# Side-chain choices for a minibinder against a phage-associated protein

The target is a bacterial phage-associated protein, possibly a single domain of it. Its binding site combines a loop bearing aromatic side chains with a polar surface rich in acidic residues.

Target sequence: MEKPLLTPPFFLFEDVSLDIFQGLSELEKKIEPQDLMDDVYRAFDSVGNILNFRIVEKEQKGFWVSTKIKTVVFDSADMPSDDLFLKCLQSSYKAYSETEPAGLDKRQLMKTLIQKCGFSC

Starting minibinder sequence: SEWARRAAEELIRIVRGKQQEIADLEEKIRKAEKVGNTKRVARLKARIEETKAEIKGYIEQFIELIRRN

A model of the two together, with the target as the first chain:
Amino acid sequence: MEKPLLTPPFFLFEDVSLDIFQGLSELEKKIEPQDLMDDVYRAFDSVGNILNFRIVEKEQKGFWVSTKIKTVVFDSADMPSDDLFLKCLQSSYKAYSETEPAGLDKRQLMKTLIQKCGFSC
Amino acid sequence: SEWARRAAEELIRIVRGKQQEIADLEEKIRKAEKVGNTKRVARLKARIEETKAEIKGYIEQFIELIRRN
Repeated sequence: MEKPLLTPPFFLFEDVSLDIFQGLSELEKKIEPQDLMDDVYRAFDSVGNILNFRIVEKEQKGFWVSTKIKTVVFDSADMPSDDLFLKCLQSSYKAYSETEPAGLDKRQLMKTLIQKCGFSC
Repeated sequence: SEWARRAAEELIRIVRGKQQEIADLEEKIRKAEKVGNTKRVARLKARIEETKAEIKGYIEQFIELIRRN
């Protein structure tokens, strides 16, 4: 099975809040399943592909009580016709730097946001 | 009894996992506060309350289990 080619780092937005990841696995672990069901995230790779995820659910039967285990896994990627990644970067840049992003390209925006946010584990 | 001890050990593992979830949510709240994302803060606080209710629910189920046996 052919895996899609994704370009790290990965960017996870909720409105202006941003988490940045060096690996897709770290991103998967950060996404809470309920947040995915509530559709509150936008996720991208470094070249602007939209990342879509799905939930894998399994019941774990214990000694006296059962619990549900939900896991978020990468599903597919799409390249939007709009530069939606740029718009998200600009919005977060404004929030994190408290300055307007005018005149900055994606590379400059990503560099600043990585510097301010660091990489999430 | 060994049966009761084993049941309590499972409860403890579940509760510790839920407590770790709360700690992670608190860190996310701090980050959201730094950028003024008040909607995210409110959402995550509600999630913490839901997780606390889940803990209480498991404890109540355990107490009922012990009382019946």

The binder has 69 residues, arranged as two helices joined by a loop. Residues near its ends gather around target F63 and W64, while binder R40, R43 and R47 form salt bridges within an acidic patch made of target E14, E32 and D35. All structures and changes in binding described here are computed predictions, not measurements.

Each candidate makes one substitution in the running best, which is initially the starting design.

## The aromatic loop and the acidic patch

The first candidate changes Q to R at position 61, in helix 2, and its predicted binding is on par with that of the running best. Both side chains lie against target W64, although binder R47 loses its salt bridge to target E32. The methylene groups of either residue can probably serve against the indole ring. The binder keeps Q61.

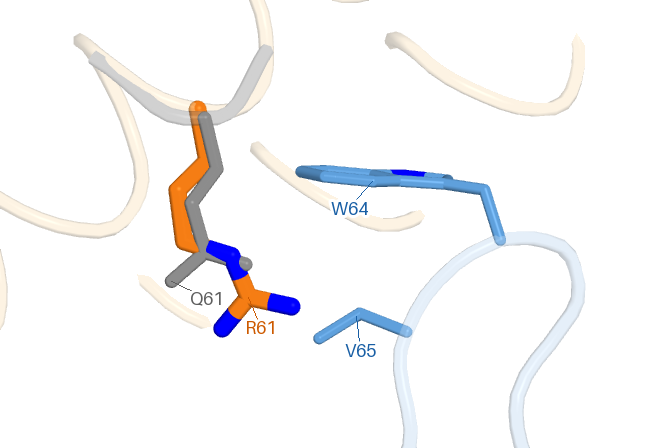
Q to R at position 61 beside target W64 and V65, with the old side chain gray, the new one orange and target residues blue. The close-ups each come from a single predicted structure, whose polar contacts are dashed; only those that persist from model to model count as bonds in the text.

According to the model, N to V at position 37, in the binder's loop, likely has no effect on binding. N37 hydrogen-bonds to target S17 and the backbone of target E14, whereas the nonpolar valine only grazes target D15. Binder R43 also loses its bridge to target D35. The contacts do not explain why these losses are tolerated, and N37 stays.

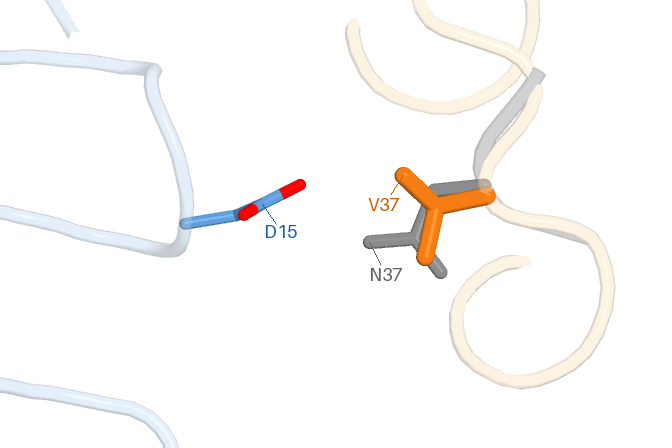
N to V at position 37 near target D15, with the old binder laid onto the new pose.

Predicted binding after R to H at position 40, in helix 2, matches that of the running best. Histidine still rests against target E14, with a hydrogen bond replacing the salt bridge. Binder K31 gains a bridge to target D19, which may offset the lost charge pair. The substitution is not carried forward.

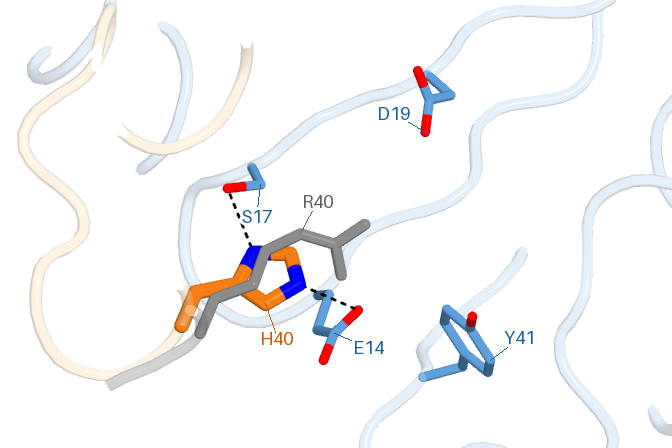
R to H at position 40, with target E14, S17, D19 and Y41.

With R to H at position 47, further along helix 2, computed affinity stays where it was. R47 bridges to target E32 and D35 and lies against target Q34; the shorter histidine simply contacts E32. Meanwhile, binder R43 switches from target D35 to D38, suggesting that this charged network can rearrange. R47 is retained.

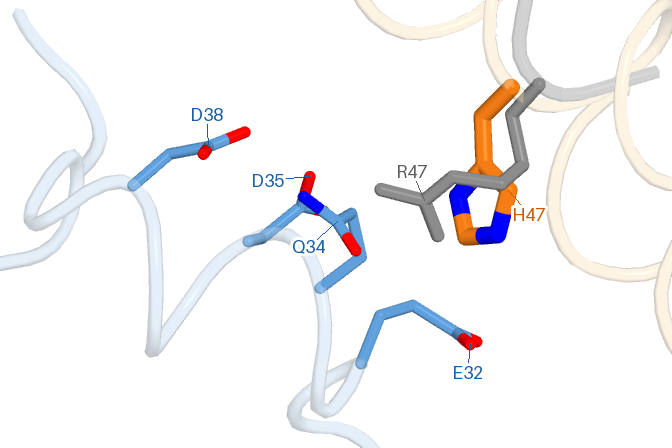
R to H at position 47, with target E32, Q34, D35 and D38.

## Helix 1 along the polar surface

After K to W at position 31, predicted affinity holds. K31 has no persistent target contact, and the much larger tryptophan only brushes target Y96. The ring probably buries too little surface to matter, and the running best is unchanged.

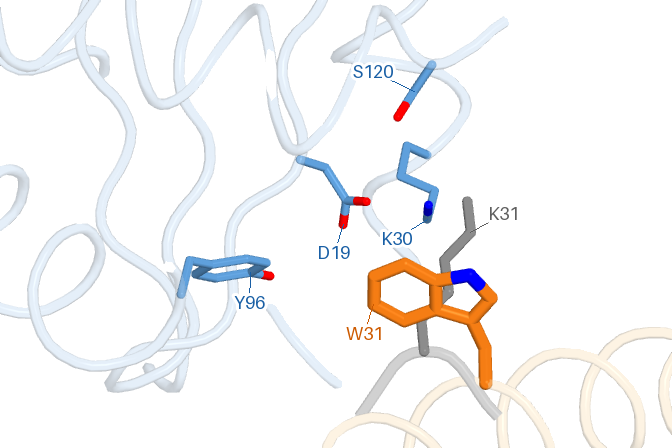
K to W at position 31, with target D19, K30, Y96 and S120.

The variant assessed next has A to V at position 32, and its modelled binding is level with that of the running best. Alanine's faint contact with target S17 disappears, as does the hydrogen bond from binder N37 to that serine. Binder R43 loses its bridges to target E14 and D35, while binder R40 picks up D35, perhaps compensating in part. A32 remains.

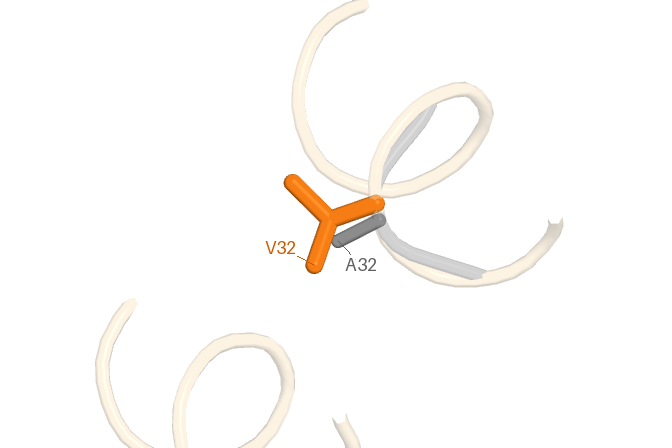
A to V at position 32, with the old binder laid onto the new pose and no target residue near enough to draw.

The model indicates that E to H at position 21 likely enhances binding. The glutamate has no steady partner, but histidine lies against target E32 and hydrogen-bonds to it. A plausible reading is that removing a negative charge near an acidic surface and supplying a hydrogen-bond donor both help. This candidate becomes the running best.

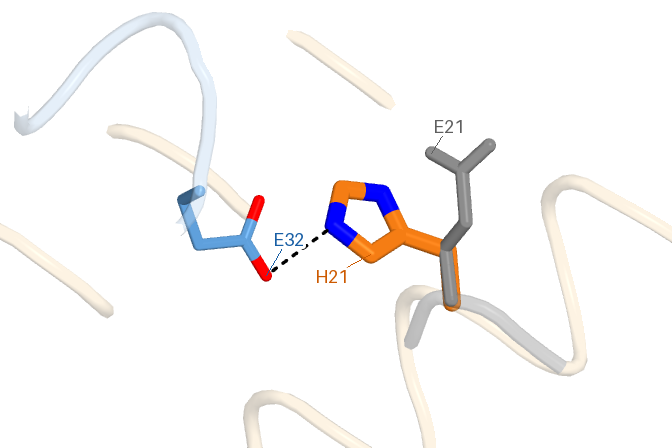
E to H at position 21, beside target E32.

## Around target F63, W64 and V65

Computed binding after Y to L at position 58, in helix 2, is comparable to that of the running best. Y58 lies across target V65 and T67, while leucine only skims target W64 and V65. Binder E10 gains contact with V65, which may make up for the missing ring. Y58 is kept.

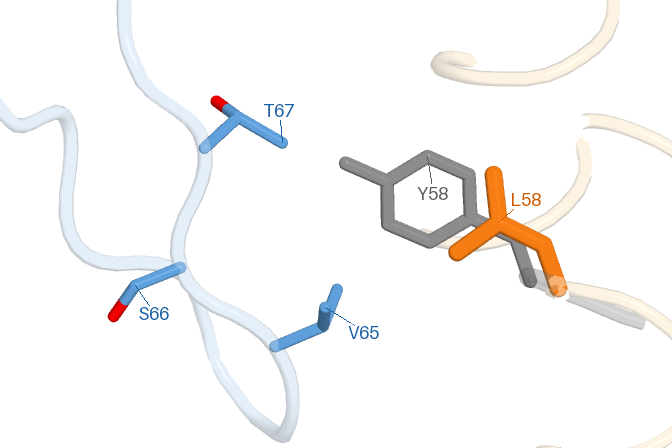
Y to L at position 58, with target V65, S66 and T67.

With R to K at position 6, in helix 1, predicted affinity is unchanged. Both residues rest against target F63. Each has a long aliphatic stem suited to an aromatic face, so the type of charged tip probably matters little. R6 stays.

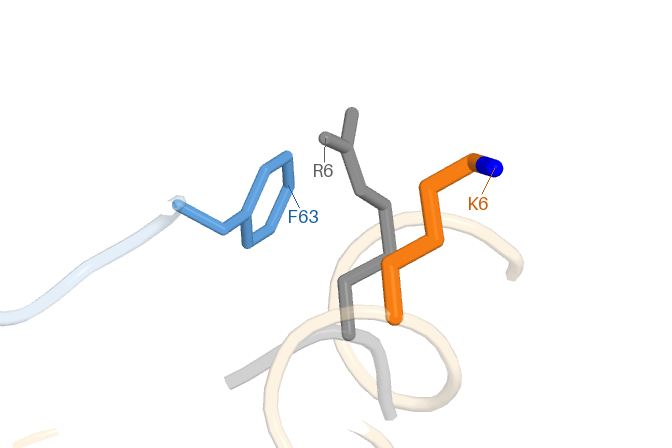
R to K at position 6, beside target F63.

Following F to Y at position 62, in helix 2, modelled affinity holds steady. Either ring contacts target W64, and the added hydroxyl finds no hydrogen-bond partner on the target. Elsewhere, binder R43 loses contact with target V40. The shared aromatic ring appears sufficient, and F62 is retained.

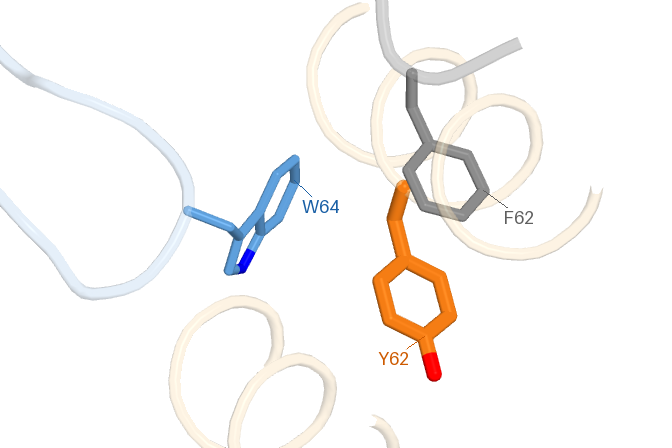
F to Y at position 62, beside target W64.

## Both helices at the polar surface

This candidate carries A to I at position 32, in helix 1, and its predicted binding is weaker than that of the running best. Isoleucine, like alanine, makes only slight contact with target S17. However, binder K28 loses its hydrogen bond to the target K30 backbone and its bridge to target E32, and binder R43 leaves target V40. Valine also disturbs nearby contacts, though without penalty, so the bulkier isoleucine may exceed what the interface can absorb. A32 stays.

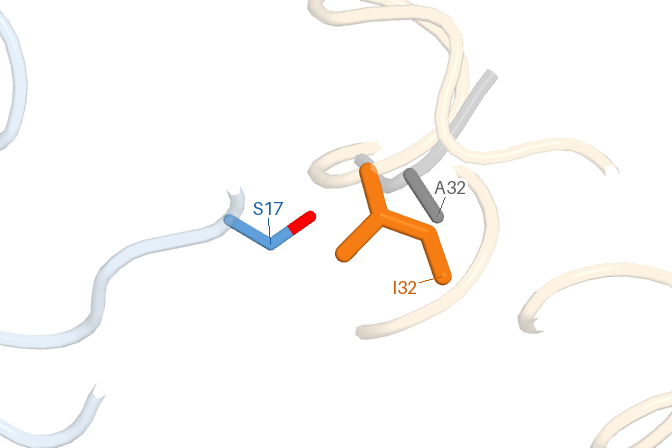
A to I at position 32, beside target S17.

By the model's account, H to R at position 21 likely leaves binding as it is. Arginine forms a salt bridge with target E32 in place of histidine's hydrogen bond and packing, while binder K28 loses its own bridge to E32. The basic side chains may be competing for the same carboxylate. H21 is carried forward.

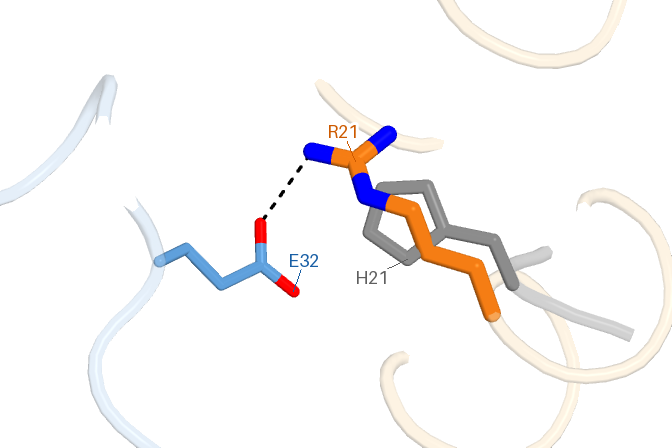
H to R at position 21, beside target E32.

Binding after K to Y at position 31 is predicted to be worse than that of the running best. Neither side chain holds a lasting contact with the target, so the contacts leave this result unexplained. Size alone is an unlikely cause, since tryptophan is tolerated here in the starting design. K31 remains.

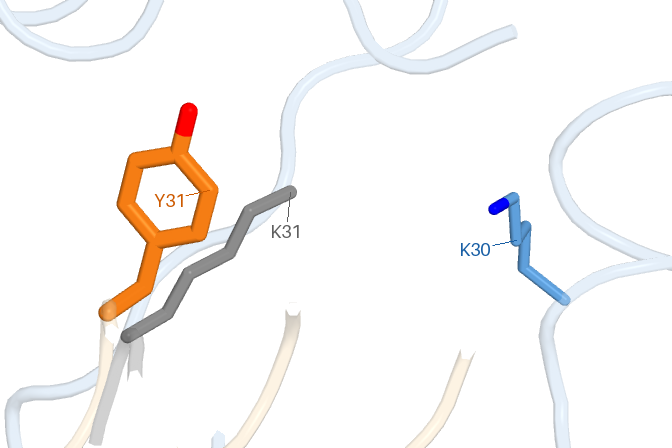
K to Y at position 31, near target K30.

With R to F at position 43, in helix 2, computed affinity falls. R43 bridges to target E14 and D35 and leans on target V40, whereas phenylalanine scarcely reaches target D35 and D38. Binder K28 also loses its bridge to target E32, and binder N37 its hydrogen bond to the target E14 backbone. Binder K31, V35 and R40 gain contacts with target D19, S17 and D35, respectively, but these apparently cannot make up for an uncharged ring among carboxylates. R43 is kept.

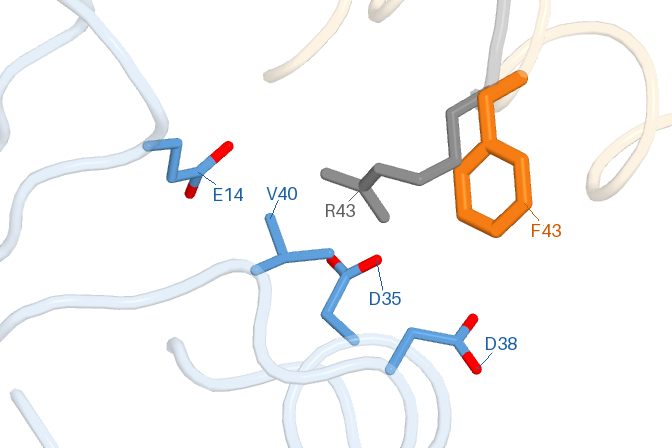
R to F at position 43, with target E14, D35, D38 and V40.

As a result of R to K at position 40, predicted affinity increases greatly. Lysine preserves both the packing and the salt bridge with target E14. Elsewhere, binder R47 gains a bridge to target D38, and binder K28 loses its hydrogen bond to the target K30 backbone. A compact positive tip may fit here better than arginine's broad guanidinium or histidine's mostly neutral ring, though the contacts do not account for so large a gain. This candidate, with H21 and K40, becomes the running best.

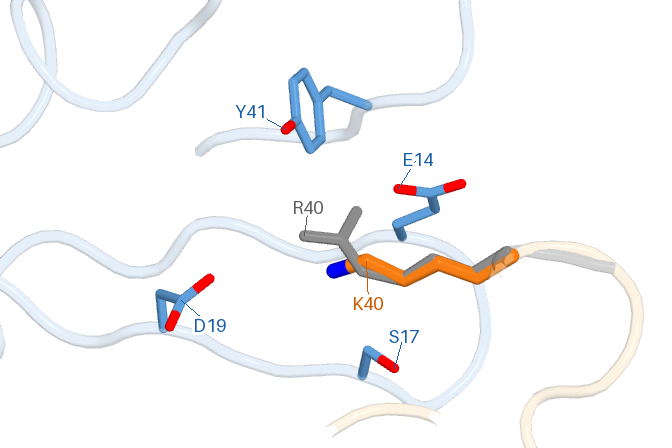
R to K at position 40, with target E14, S17, D19 and Y41.

## Along helix 1 to the connecting loop

The variant with R to W at position 6 is expected to bind about as well as the running best. Tryptophan sits against target F63, just as arginine does. With lysine also tolerated, this position seems to offer a general packing surface that gains little from being aromatic. R6 is retained.

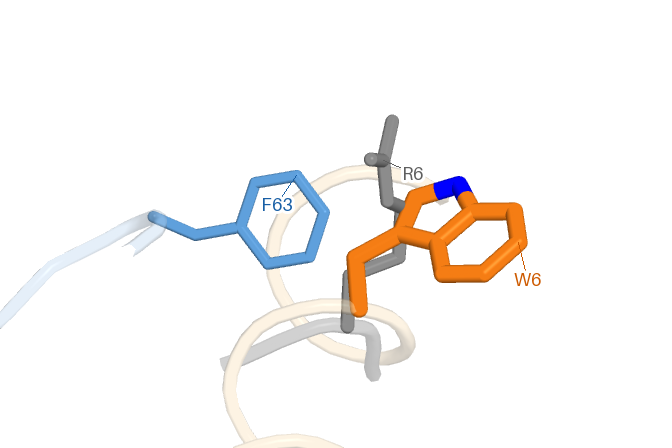
R to W at position 6, beside target F63.

The model suggests that K to D at position 28, in helix 1, likely strengthens binding. Reversing the charge swaps the salt-bridge partner from target E32 to target K30. Binder K40 gains contact with target S17, while binder N37 loses target V16 and binder R47 loses target Q34 and D38. Since binder H21 and R47 already engage target E32, pairing with the target's lysine may be the better use of this position. D28 joins the running best.

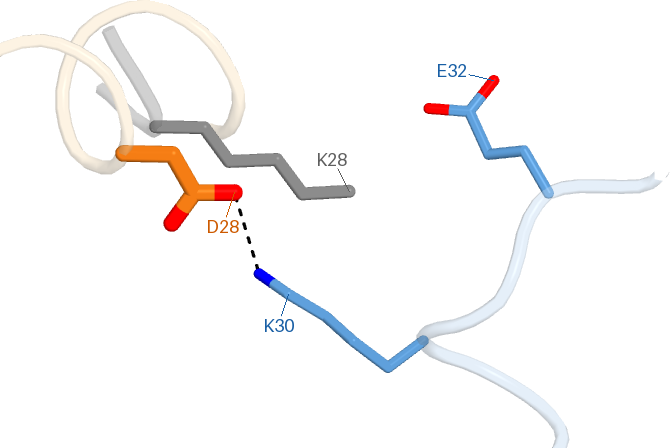
K to D at position 28, with target K30 and E32.

Modelled binding after N to S at position 37 is poorer than that of the running best. The shorter serine loses the hydrogen bonds to target S17 and the E14 backbone, keeping only a glancing contact with S17. Binder V35 settles against target S17 and A95, and binder K40 trades its bridge to target E14 for a hydrogen bond to S17. Valine gives up the same asparagine bonds without penalty when the binder has R40, so the cost here may come from disturbing K40. N37 stays.

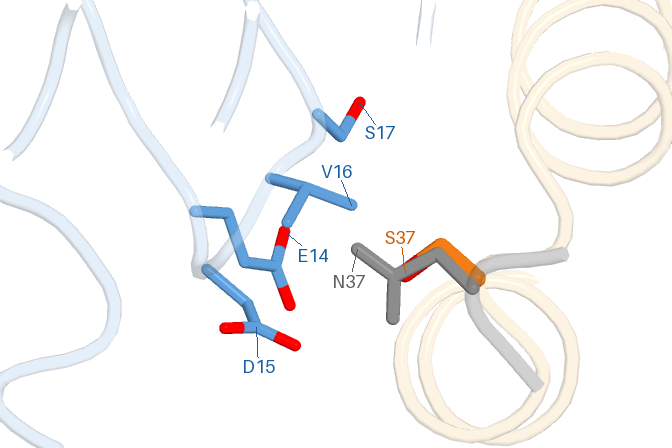
N to S at position 37, with target E14, D15, V16 and S17.

## The whole interface

The best design overall combines E to H at position 21, K to D at position 28 and R to K at position 40, and it is predicted to bind far better than the start. Its interface is modelled with confidence.

Final minibinder sequence: SEWARRAAEELIRIVRGKQQHIADLEEDIRKAEKVGNTKKVARLKARIEETKAEIKGYIEQFIELIRRN

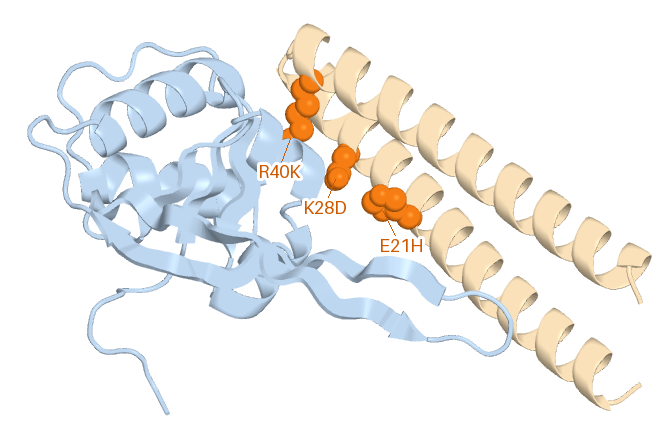
The final complex, with the target pale blue, the binder pale orange and the side chains that differ from the start as orange spheres.

At the target's aromatic loop, the predictions favor keeping a broad packing surface. Binder W3, R6 and A7 meet target F63; binder A7, L11, Q61, F62 and L65 surround target W64; and binder Y58 covers target V65 and T67. Binder E10 adds hydrogen bonds to that loop. The substitutions at positions 6, 58, 61 and 62 make little predicted difference, and the other positions in this group are untested.

On the polar surface, the predictions favor charges matched to their local partners. The binder does best with lysine at 40 facing target E14, arginine at 43 between target E14 and D35, a donor such as histidine or arginine at 21 facing target E32, and aspartate at 28 facing target K30. Asparagine at 37 supplies hydrogen bonds beside binder K40, while position 47 accepts arginine or histidine. The choices to avoid, on these predictions, are glutamate at 21, tyrosine at 31, isoleucine at 32, serine at 37 and phenylalanine at 43.